Designing a small binder for an acidic helix on a tail protein

How does a protein grip a surface that is well suited to water? The site on our target, a tail protein, centres on a helix where acidic side chains lie beside alanines and threonines, with a strand and loops nearby. A binder must compensate the charges it covers while fitting against small nonpolar groups. All structures and binding outcomes here come from computation, and none from experiment.

Target sequence: MTVYTDLFNEAIDDLAATLATITGMRVVFDPEKINPPCVFIDAPSFDAFNYNIVTMNFSVKVVTLGPGNLDGLRNVLSMCAQVLAKNVAVKSGRPGYIPIGGQTFAAYDLSIDVQAQTG

Starting binder, a 77-residue minibinder: SSRVERLMERMANMILKKGLLPENVGDLMEGMFERYGLSKEEIREFQRLFERFLKTMPPEEAREYGEPNREFFAQYQ

Structure prediction before any mutation:
């Protein structure tokens, strides 16, 4: 069980570092800075379990170049497979899209769990 | 230790233990600086600690991490 001092920010850092070990994968935290291809890590939801154990659920959007066509879908699924290969606890993934500057990009919404405790 | 020293220790662990790639360090540092709200002076302190950390690495690795991140830090001068 990972122990954090700044629970949520440090969990974000560690998840981002893991995803950033994927070659060519940019990790983005600010929705105004999304620039495909990238993964966007949003703020987590969380459930407290006991007085100091938390299960965090991150919505991680995998975003690739191109409009929501078949080539874009294949690319985003390939990026998702690379995320799964890093052994992060992905609960589910759903197809989606993300509009940026009047253009729509293929995306996948991954639900990722991180369990941690405060120190 | 200061929060800057703790953040640098965490970055060093990401490089040494998680295998964070040289080309991805800048994006993570930018996210850290923004989420933790570091001042310019704190970012300069982080840069000094980062350069000291690079000196503990074999020369080839120090170059791989140093060159792209030198350009990254220039935006905060």

The binder meets the site with its first two helices and the loop between them. Mutations always refer to the binder, and each trial is compared with the parent, the best design so far.

Problem 1. What happens with N24->D, E30->K and Y36->L, all in helix 2?

Solution. The predicted effect is strongly negative, and no reliable binding pose emerges. In the parent, N24 hydrogen-bonds to the backbone of target A20, E30 forms a salt bridge with target K33, and Y36 hydrogen-bonds to target D13. Lysine would repel K33 and leucine cannot bond to D13, but their effects cannot be separated.

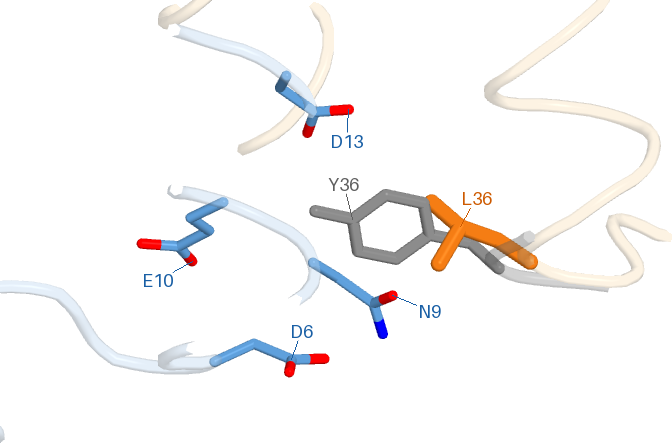
Y36->L overlaid on the parent's pose near target N9 and D13, with the old side chain gray, the new one orange and target residues blue. Each close-up shows one of several predicted models, with close polar atoms joined by dashes; only those that persist from model to model count as bonds in the text.

Problem 2. How do M14->I in helix 1 and M32->K and R35->Y in helix 2 fare?

Solution. The predicted effect is sharply negative, leaving the pose uncertain. Both methionines lay against target D13, while R35 paired with its charge and leaned on target I12 and F29. Tyrosine gives up that salt bridge, one possible cause among several.

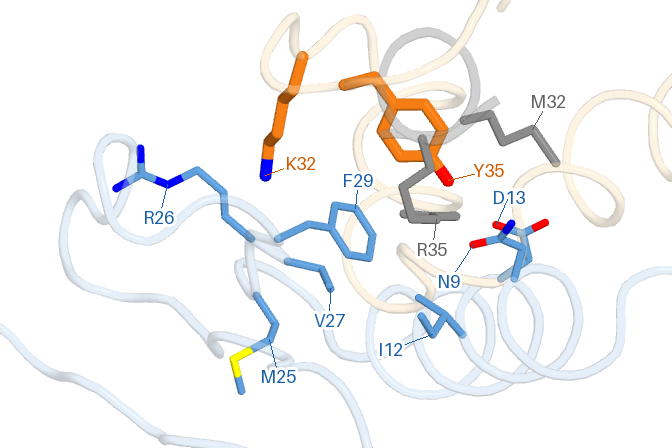
R35->Y and M32->K overlaid on the parent's pose near target I12, D13 and F29.

Problem 3. What about M14->N alone?

Solution. The predicted effect is neutral, and the parent stays. Methionine touched target D13 and A17, whereas the shorter, polar asparagine keeps only A17. Binder L28 gains contact with target V27 as M32 leaves D13. Position 14 apparently does not require a long nonpolar chain.

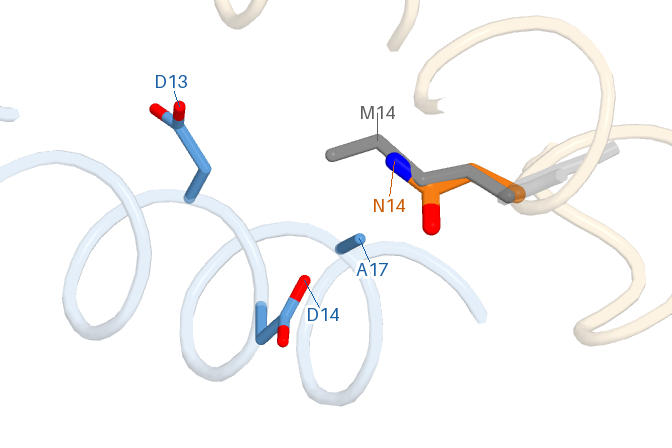
M14->N beside target D13, D14 and A17.

Problem 4. What does Y36->M do?

Solution. Its predicted effect is negative, with no dependable pose. Tyrosine rested on target N9 and donated a hydrogen bond to target D13. Methionine has no such donor, suggesting that this position needs a polar partner for the acid.

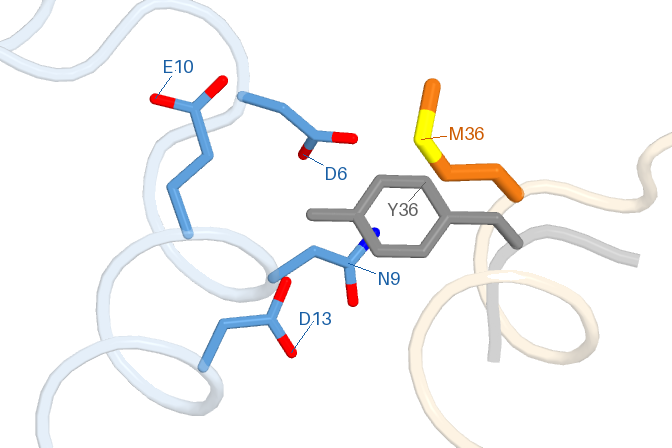
Y36->M near target N9 and D13.

Problem 5. What follows from R10->E in helix 1, L21->M in the loop and L28->M in helix 2?

Solution. A strongly negative effect is predicted, and the pose is unresolved. R10 bridged to target E10, D13 and D14, so glutamate would put an acid among acids. That is the likeliest cause, although the leucines covering target T21, A16 and A17 change too.

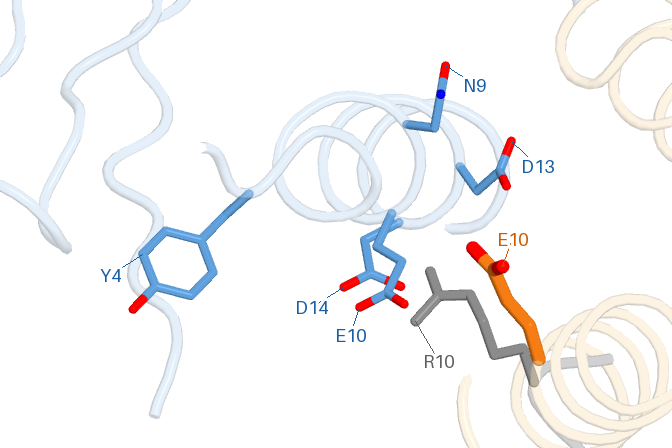
R10->E near target E10, D13 and D14.

Problem 6. How about K18->Y in helix 1, L21->N in the loop and G31->E in helix 2?

Solution. The predicted effect is heavily negative, without a trustworthy pose. K18 lay against target D14 and hydrogen-bonded to target T18, L21 covered target T21, and G31 grazed target F29. Lost positive charge, lost nonpolar cover or crowding could each contribute.

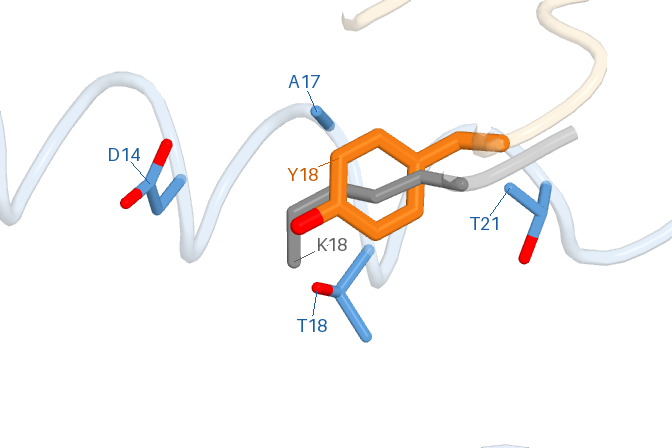
K18->Y near target D14, A17 and T18.

Problem 7. What does M32->R do on its own?

Solution. The predicted effect is strongly negative, and the binder finds no convincing placement. Methionine sat against target D13, which might seem to invite arginine. Perhaps the space suits an uncharged chain, or neighbouring binder R35 and target R26 repel the newcomer. The contacts do not settle it.

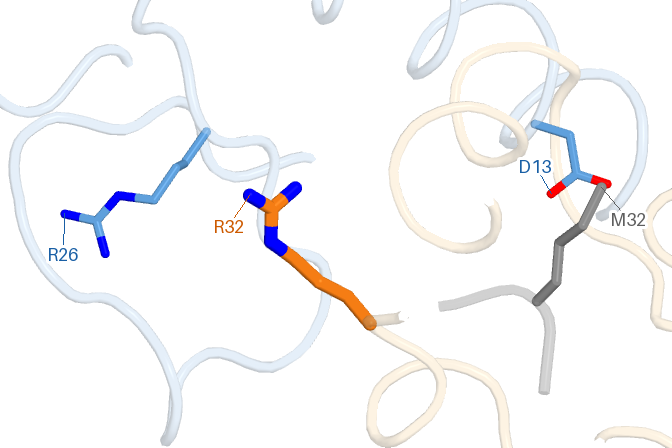
M32->R overlaid on the parent's pose near target D13 and R26.

Problem 8. And R35->W?

Solution. Here the predicted effect is severely negative, with no credible pose. Arginine both covered target I12 and F29 and formed a salt bridge with target D13. Tryptophan, like tyrosine earlier, offers a ring but no charge, so this position probably needs arginine's combination of reach and charge.

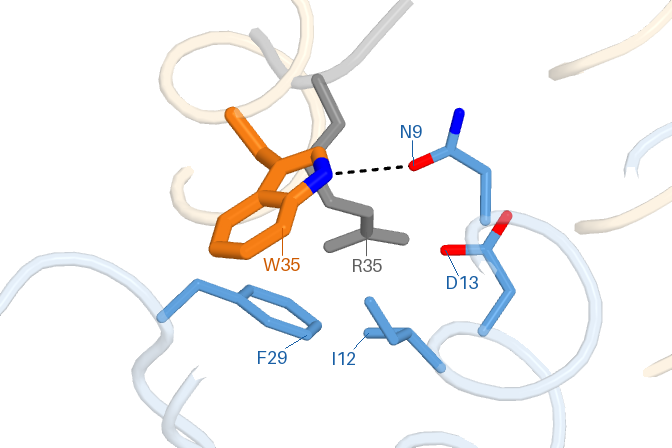
R35->W near target I12, D13 and F29.

Problem 9. What comes of combining K18->Y, E30->D and M32->E?

Solution. The combination has a strongly negative predicted effect and an uncertain pose. Tyrosine removes a positive charge near target D14, aspartate shortens the reach toward target K33, and glutamate brings an acid to target D13. Each could hurt, but none is isolated.

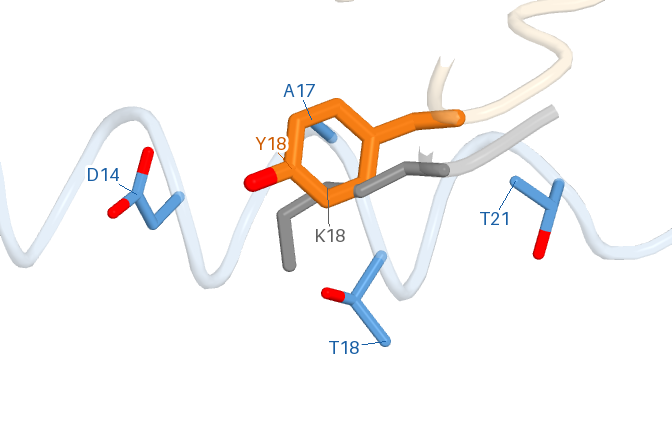
K18->Y near target D14, T18 and T21.

Problem 10. What about R6->Y in helix 1, with L28->S and G31->F in helix 2?

Solution. The predicted effect is very negative, and no firm pose results. R6 hydrogen-bonded to target T5 and paired with target E10. Besides removing that charge, the trial shrinks the side chain covering target A16 and A17 and adds bulk near target F29. Any of these might be responsible.

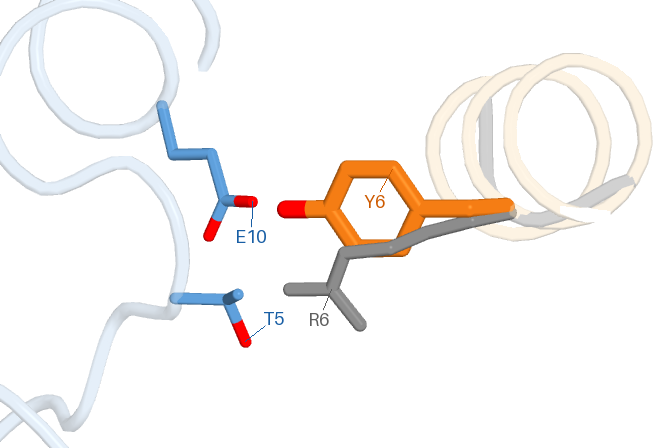
R6->Y overlaid on the parent's pose near target T5 and E10.

Problem 11. What does Y36->R do?

Solution. The predicted effect is strongly positive, and this design becomes the parent. Arginine still rests on target N9, but replaces tyrosine's hydrogen bond to target D13 with a salt bridge. Better charge pairing plausibly outweighs the losses elsewhere: binder L20 leaves target A20, N24 loses its backbone bond there, and M32 leaves D13.

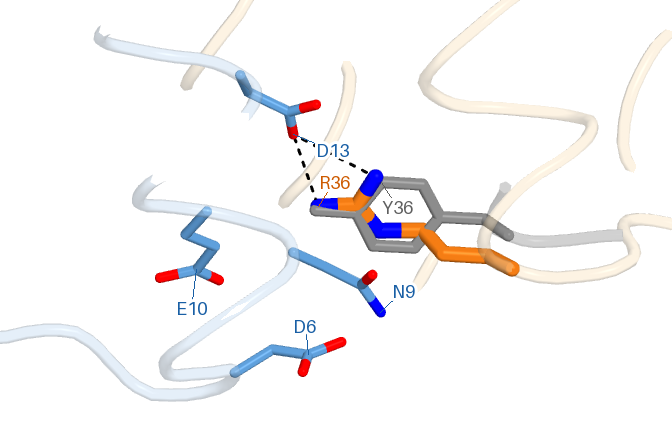
Y36->R beside target N9 and D13.

Problem 12. How do M14->I, N24->A and R36->Q fare together?

Solution. Their predicted effect is strongly negative. Glutamine hydrogen-bonds to target D6, abandoning arginine's contacts with target N9 and D13. Binder I14 keeps only target A17, and A24 scarcely reaches target A20. Given the previous trial, the lost salt bridge is the leading suspect.

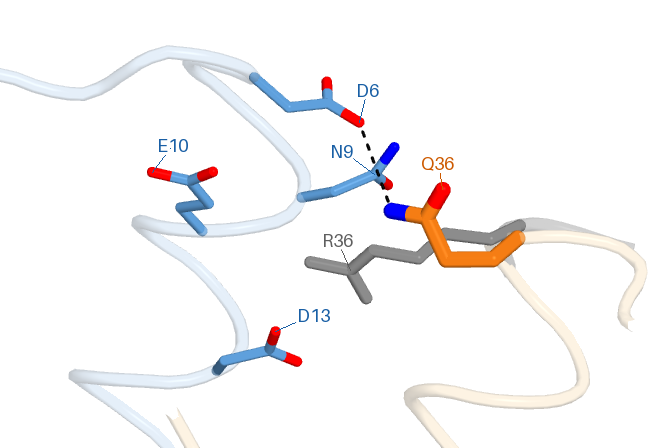
R36->Q near target D6, N9 and D13.

Problem 13. What happens with N24->A and L28->I in helix 2, plus P68->K in helix 4?

Solution. A positive effect is predicted, and all three mutations pass into the parent. A24 keeps contact with target A20, while I28 extends leucine's coverage of target A16 and A17 to A20. Binder L20 returns to A20, and D27 gains packing and a backbone hydrogen bond with target V27. Position 68 has no lasting target contact before or after. A closer fit over the alanines may explain the gain, though no single mutation can be credited.

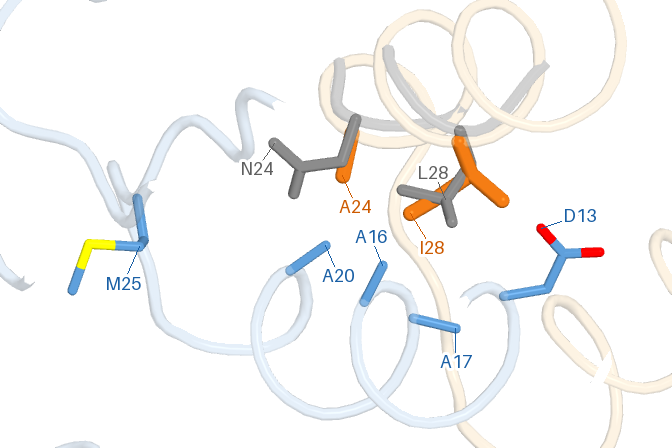
L28->I and N24->A beside target A16, A17 and A20.

Problem 14. What about R6->Q and R10->E in helix 1, with E34->D in helix 2?

Solution. The predicted effect is steeply negative. Q6 lets go of target T5 and E10. At position 10, salt bridges to target E10 and D14 give way to repulsion near target E10 and D13. The shorter D34 only brushes target K33, its former salt-bridge partner. Lost charge pairing is the probable common thread.

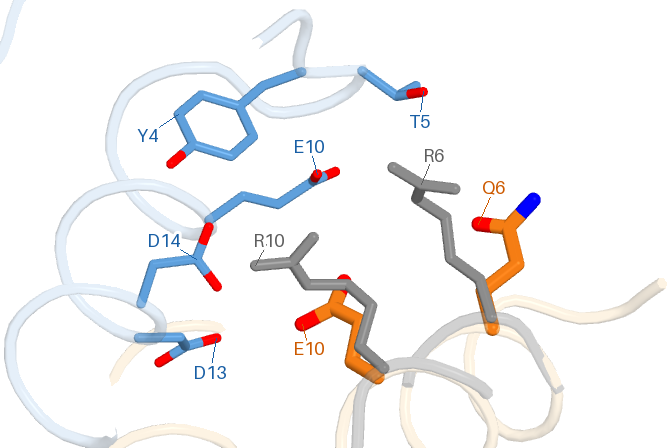
R10->E and R6->Q near target T5, E10, D13 and D14.

Problem 15. What does R36->H do?

Solution. The predicted effect is negative. Histidine keeps contact with target N9 but offers target D13 only a hydrogen bond, and binder E34 loses its bridge to target K33. Histidine is mostly uncharged at neutral pH, so this fits a preference for positive charge at position 36.

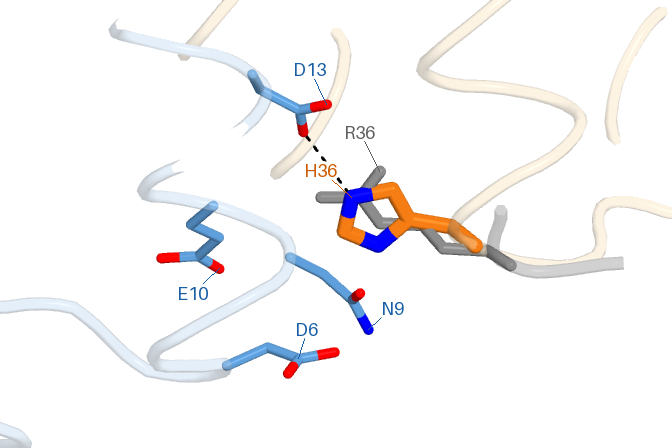
R36->H beside target N9 and D13.

Problem 16. And E34->Q alone?

Solution. The effect is predicted to be neutral, so the parent is kept. The salt bridge to target K33 fades to a glancing contact. It seems dispensable, perhaps because binder E30 also pairs with K33.

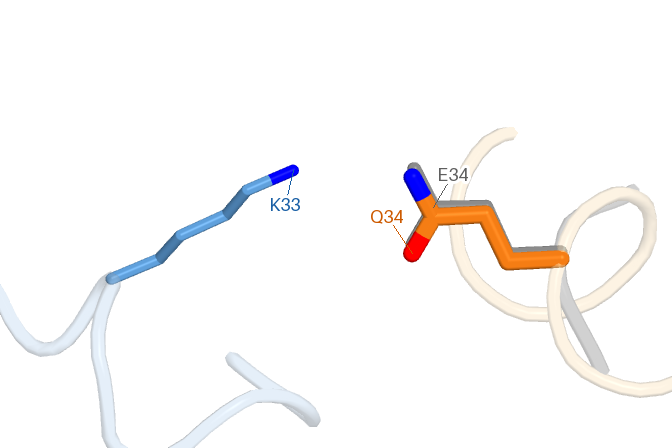
E34->Q beside target K33.

Problem 17. What follows from R6->Y in helix 1, with D27->E and R35->A in helix 2?

Solution. Together they have a negative predicted effect. Y6 touches target T5 and hydrogen-bonds to target E10, without arginine's salt bridge. E27 keeps its hold on target V27 but no longer pairs with the charge of target R26. A35 gives up target I12, D13 and F29 and merely skims N9. Weaker charge pairing and packing probably both contribute.

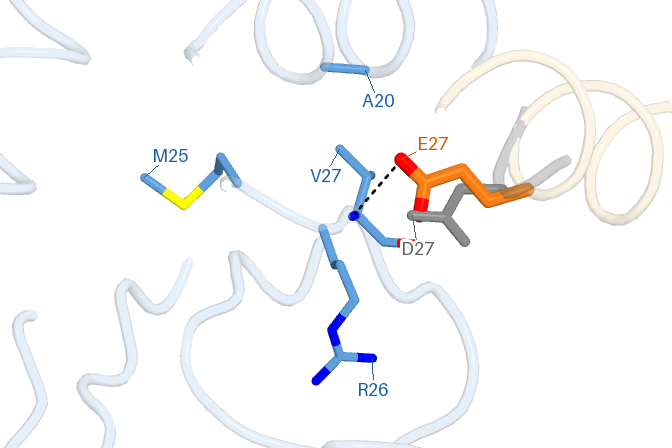
D27->E beside target R26 and V27.

The best design overall comes from trial 13 and carries N24->A, L28->I, Y36->R and P68->K. It is predicted to be far better than the start, with a confidently modelled interface.

Final binder: SSRVERLMERMANMILKKGLLPEAVGDIMEGMFERRGLSKEEIREFQRLFERFLKTMPPEEAREYGEKNREFFAQYQ

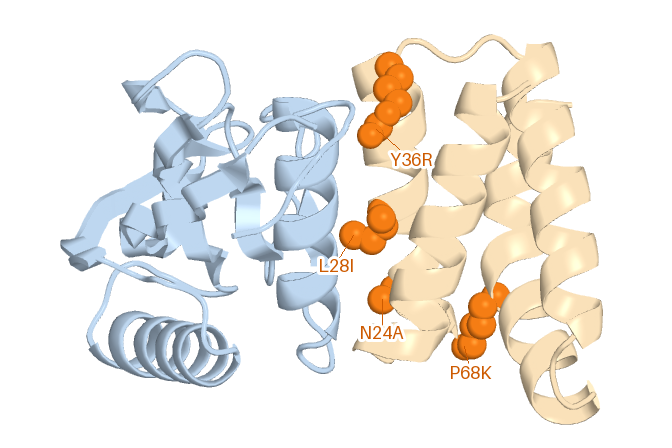
The final complex, with the target pale blue, the binder pale orange and the side chains that differ from the start as orange spheres.

What, then, does this target want? The predictions favor arginines along its acidic helix. The clearest evidence is at binder positions 35 and 36, which both pair with target D13. R6 and R10 serve target E10 and D14, though they were changed only in combinations. Over target A16, A17 and A20, the favored design places nonpolar L20, A24 and I28, with D27 engaging target R26 and V27 alongside. Position 14 tolerates asparagine, and position 34 tolerates glutamine.

The predictions argue against an acid at position 10, an aromatic ring at 35 and the uncharged residues tried at 36. They also favor keeping methionine at 32, where arginine is costly even beside a target acid: positive charge appears to help only where it is well placed.